Interviewer: The target is ribosome-binding factor A from Chloroflexota, possibly a single domain of it: MDDRRIKKINDLLQEELGWLITTELKDPRLSLLLTVTKVISNKDLKSAKIMVSVMGSPEEQQNAIKALNDASGYIHNELKSKIRLRYLPYLKFLLDDSIDNLINLPNTAD

The starting design is a 76-residue minibinder: NDDDDPGSPDGRERRRRRDIRQYKIDIRKFRATIRLLNRLLRRTGSEVNIHKIRLRIAWLKRLIRRAERKIRALEQ

Where do they meet?

Designer: The site includes a target helix carrying E15, E16, G18, W19 and T22, the loop and strand residues L33 to T37 and S53 to M55, and a helical patch around I99, D100 and I103. The binder faces it with two helices, mostly the second. All structures and outcomes here are computed, and none is measured.

Interviewer: Take R56G, in the binder's second helix. The arginine hydrogen-bonds to the target's T22 and L34 backbone. What happens?

Designer: The candidate ranks far lower and is discarded. It has no reliable placement on the target. Glycine offers no side chain for those bonds and may also loosen the helix.

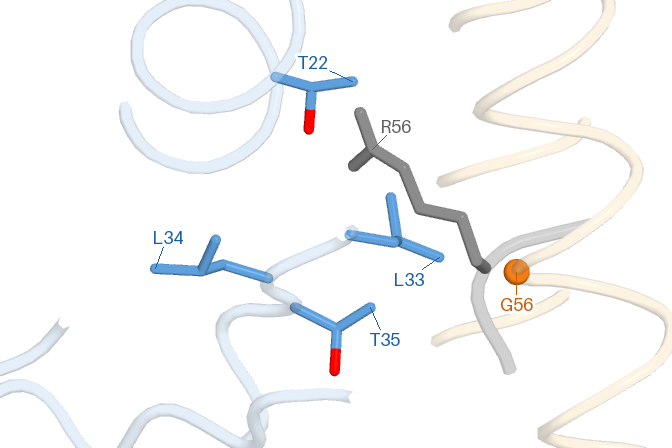
The R56G edit near target residues T22, L33, L34 and T35, with the old side chain gray, the new one orange and the target's residues blue. Here and below, any dashes link polar atoms that lie close in one sampled model; the text follows the consensus of the predictions, so the two can differ.

Interviewer: And K52R, in the same helix? The lysine hydrogen-bonds to the target's V54 backbone, touches V54 and M55, and forms a salt bridge with D100.

Designer: It comes out behind in the prediction, so lysine stays. The pose becomes uncertain. Since the charge is preserved, I infer that shape matters, with arginine's broad tip fitting less well than lysine's compact amine.

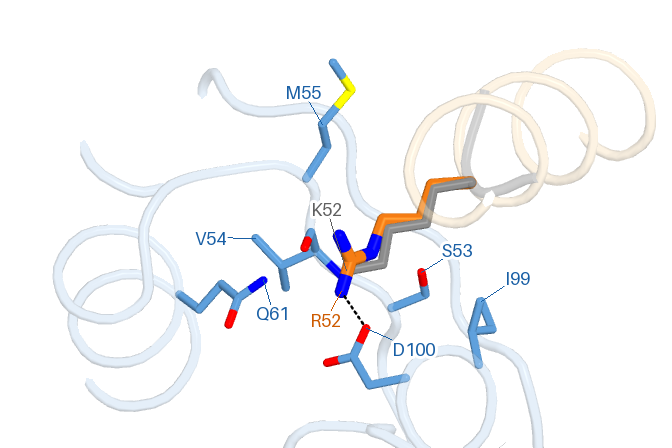
The K52R edit beside target residues V54, M55 and D100.

Interviewer: Next door, the binder's I53 rests against the target's M55. What about I53F?

Designer: That is predicted to impair binding severely, and is dropped. No trustworthy pose emerges. Both residues are hydrophobic, but the larger, rigid ring may not fit there.

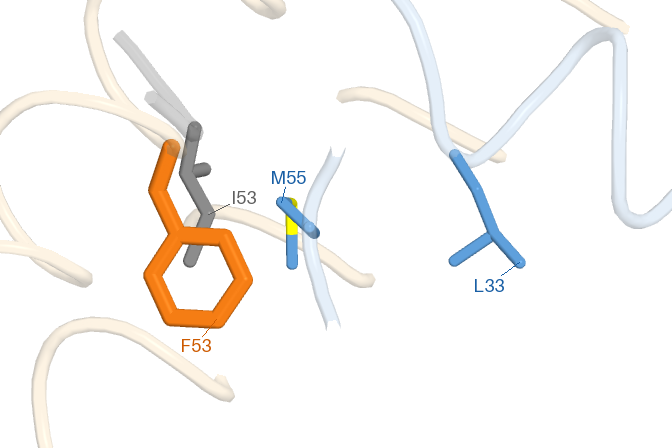
The I53F edit beside target residues L33 and M55.

Interviewer: H51L changes a second-helix histidine that touches the target's I99. How does it fare?

Designer: It ranks higher and becomes the parent sequence, the design that further edits build on. Leucine still touches I99, while the binder's L55 gains contact with the target's T35, and R56 now lies against the target's L34. A more flexible, helix-friendly side chain may let this stretch settle better.

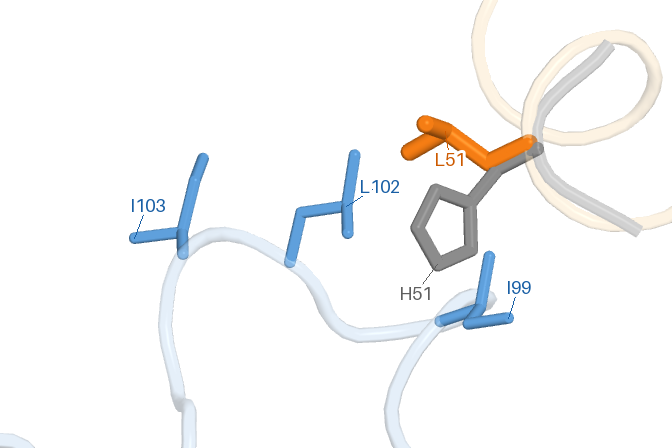
The H51L edit near target residues I99, L102 and I103.

Interviewer: Now R56K, where the arginine has that L34 contact alongside its hydrogen bonds to the target.

Designer: The ranking is essentially unchanged, and the parent sequence stands. Lysine keeps the bonds to T22 and the L34 backbone, and both it and the binder's I53 meet the target's L33. Farther along, the binder's L63, R66 and R69 lose contacts with the target's T22, W19 and E15, respectively. Gains and losses may cancel.

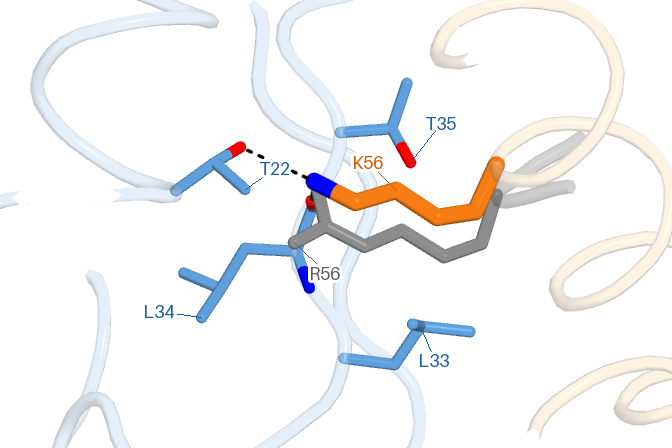
The R56K edit among target residues T22, L33, L34 and T35.

Interviewer: The binder's R66, late in the second helix, lies against the target's E15 and W19 and forms a salt bridge with E16. What does R66D do?

Designer: It falls far behind in the prediction and is set aside. The binder's position is no longer well defined. A short, negative side chain probably repels the glutamates and covers little of W19.

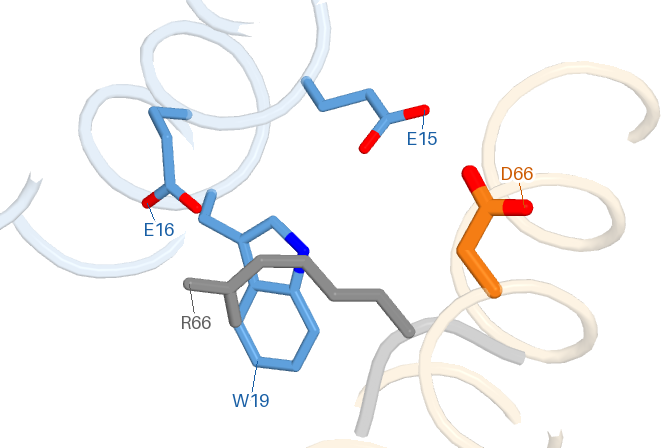
The R66D edit facing target residues E15, E16 and W19.

Interviewer: What about R56H? The parent sequence still has arginine there, bonded to the target's T22 and L34 backbone.

Designer: This edit is predicted to improve binding and is carried forward. Histidine gives up the T22 bond, keeps the L34 backbone bond, touches L33 and adds a hydrogen bond to T35. Its compact polar ring seems to suit this edge of the target's strand better than a long charged chain.

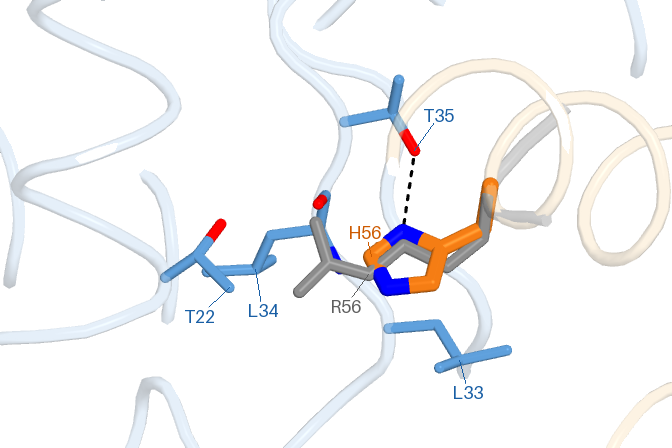
The R56H edit among target residues T22, L33, L34 and T35.

Interviewer: Its neighbor in the binder, L55, sits against the target's T35. How does L55A compare?

Designer: It ranks lower, so leucine remains. Alanine only grazes T35, and contacts shift elsewhere. The binder's R62, for example, gains a hydrogen bond to the target's Q14, while V48 loses the target's D100. Leucine's bulk probably helps seat the helix.

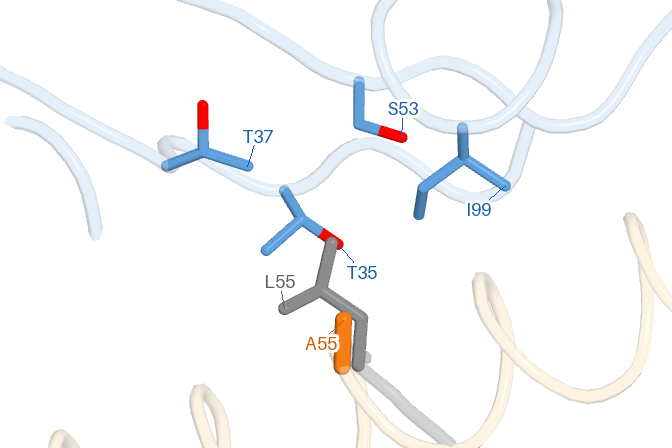
The L55A edit near target residues T35, T37, S53 and I99.

Interviewer: And L55G, replacing the same leucine against the target's T35?

Designer: That candidate ranks much lower and is not kept. It lacks a dependable pose. Glycine removes even alanine's methyl group and favors helices less, which could explain the larger drop.

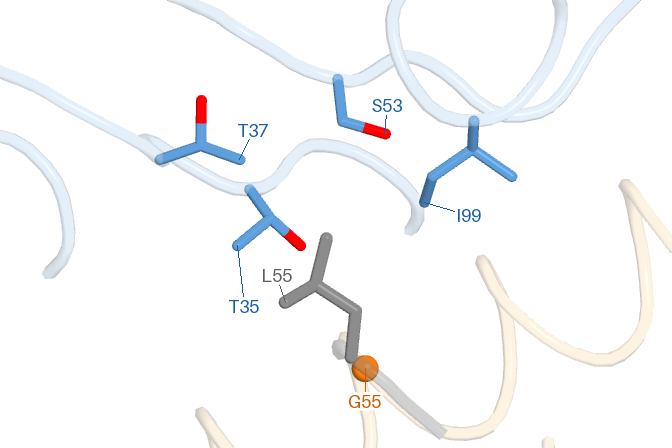
The L55G edit near target residues T35, T37, S53 and I99.

Interviewer: Consider K52A. The binder's lysine now touches the target's M55 and I99, still bonding to the V54 backbone and pairing with D100.

Designer: The prediction puts it far behind, and lysine stays. No clear binding arrangement appears. Alanine can supply neither the hydrogen bond nor the salt bridge. Together with the arginine result, this suggests that both charge and shape count.

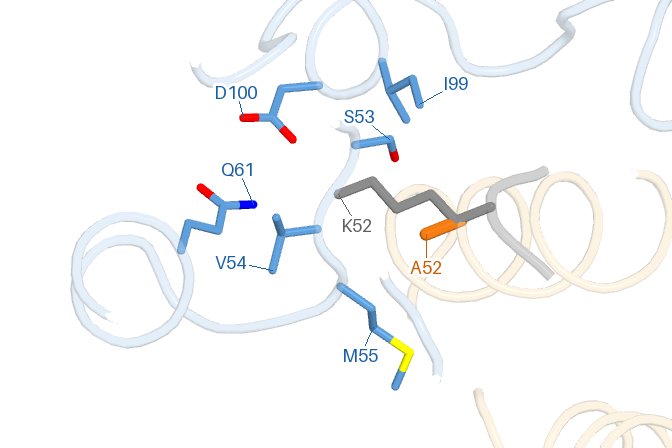
The K52A edit near target residues V54, M55, I99 and D100.

Interviewer: What comes of R66F? The binder's arginine still touches the target's E15 and W19 and pairs with E16.

Designer: It comes out ahead in the prediction and joins the parent sequence. Phenylalanine lies across E15, E16 and W19. Among other shifts, the binder's H56 and W59 gain contact with the target's L34 and V36, while L63 loses the target's T22. A ring covering the tryptophan and the glutamates' carbon chains apparently outweighs the lost salt bridge.

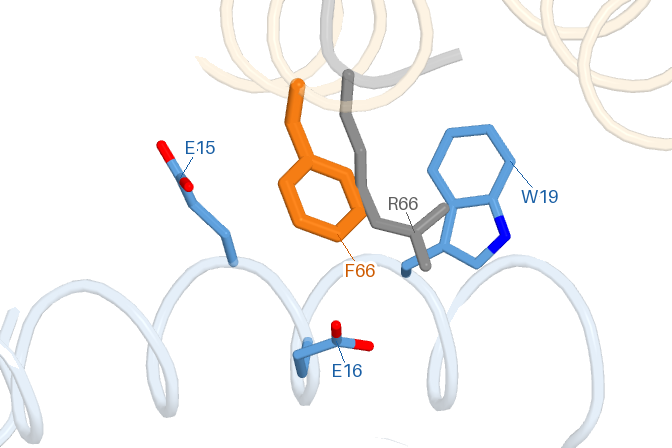
The R66F edit facing target residues E15, E16 and W19.

Interviewer: One helical turn earlier, the binder's L63 nestles against the target's G18 and W19. What about L63T?

Designer: It ranks far lower and is rejected. Threonine touches only W19. The binder's H56 also loses its close fit against the target's L34, and W59 loses the target's Q14 and V36. Leucine probably fills the space over G18, which shorter, more polar threonine cannot reach.

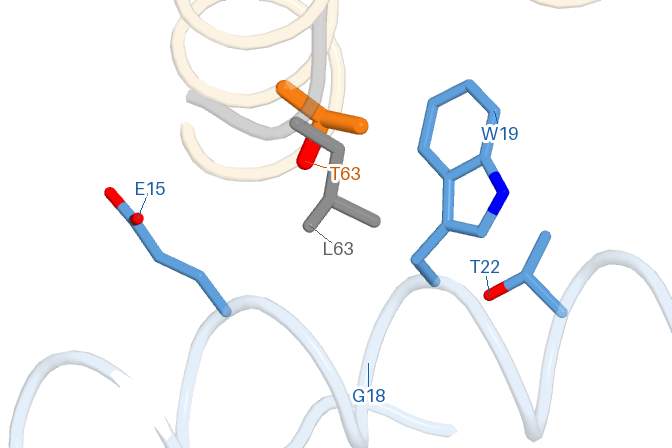
The L63T edit near target residues G18, W19 and T22.

Interviewer: In the binder's first helix, L37 touches the target's L33. How does L37S do?

Designer: The candidate ranks about level, so the parent sequence keeps leucine. Serine makes no consistent contact with the target, which suggests that the leucine's contact contributes little.

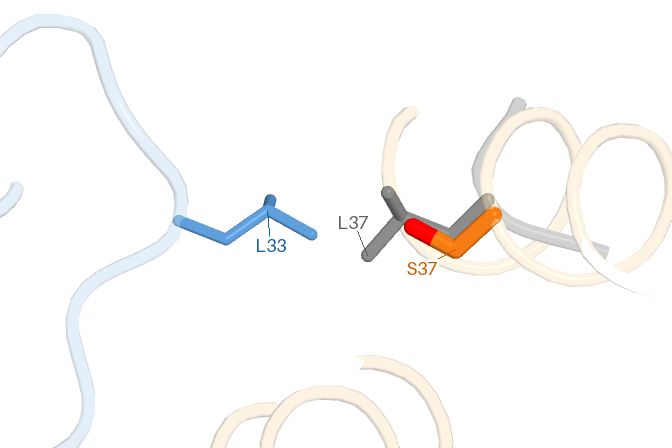
The L37S edit near target residue L33.

Interviewer: And L51K, where the binder's leucine touches the target's I99?

Designer: Predicted binding hardly changes, and leucine is retained. Lysine touches I99 too, presumably through its carbon chain. Leucine's advantage over histidine may therefore reflect aliphatic contact or helix preference more than overall hydrophobicity.

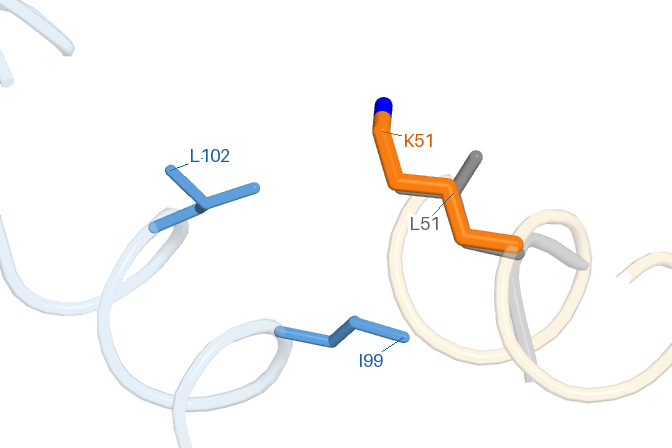
The L51K edit beside target residues I99 and L102.

Interviewer: F30, in the binder's first helix, touches the target's W19, T22 and T23. What is the result of F30L?

Designer: It ranks higher and becomes the parent sequence. Leucine keeps only the W19 contact, while the binder's L63 regains the target's T22. The smaller residue may give the second helix room to settle, though the contacts alone don't clearly explain the gain.

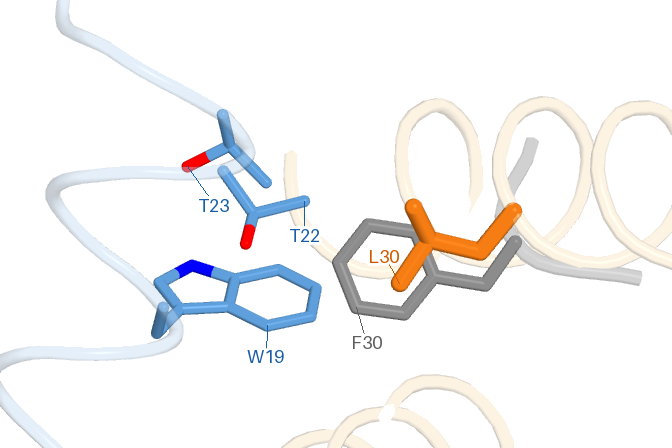
The F30L edit near target residues W19, T22 and T23.

Interviewer: What about F66H, changing the binder's ring that covers the target's E15, E16 and W19?

Designer: The two come out roughly even in the prediction, and phenylalanine stays. Histidine touches both glutamates and hydrogen-bonds to E15, but loses W19. The new bond may offset that loss.

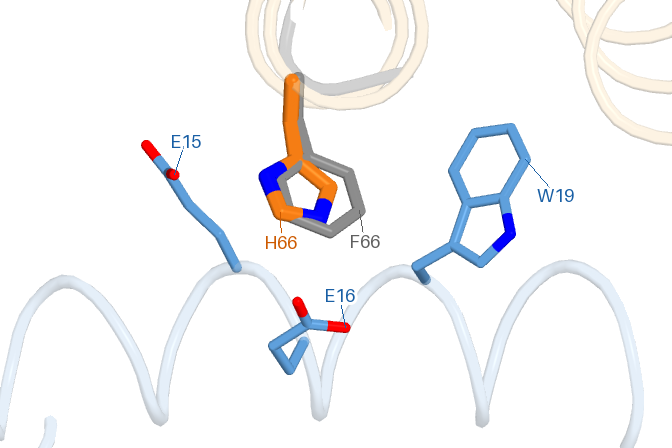
The F66H edit facing target residues E15, E16 and W19.

Interviewer: Which design is best overall?

Designer: The one carrying F30L, H51L, R56H and R66F. It ranks far higher than the start, and its interface is predicted with confidence: NDDDDPGSPDGRERRRRRDIRQYKIDIRKLRATIRLLNRLLRRTGSEVNILKIRLHIAWLKRLIRFAERKIRALEQ

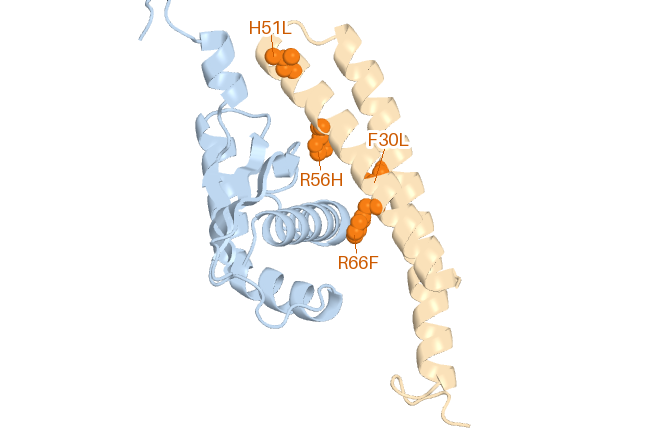
The whole final complex, with the target pale blue, the binder pale orange and the side chains that differ from the start as orange spheres.

Interviewer: So what does this target want from a binder?

Designer: The predictions favor an interface carried by the second helix. At binder position 52 they favor lysine, reaching the target's V54 backbone and D100. At 56 they favor histidine, bonding to the target's L34 backbone and T35. The binder's I53, L55 and L63 supply aliphatic bulk against the target's M55, T35 and G18–W19 patch, respectively. Its W59 also spans the target's helix and strand, though no edit tests it.

Beside the target's E15 and E16, binder position 66 does best with a ring, either phenylalanine or histidine. At binder position 30, leucine is preferred to phenylalanine. Position 51 accepts leucine or lysine, and 37 tolerates serine.

The predictions argue against glycine at binder positions 55 and 56, shortening L55 or L63, swapping K52 for arginine or alanine, putting phenylalanine at 53, and placing aspartate at 66 opposite the target's glutamates.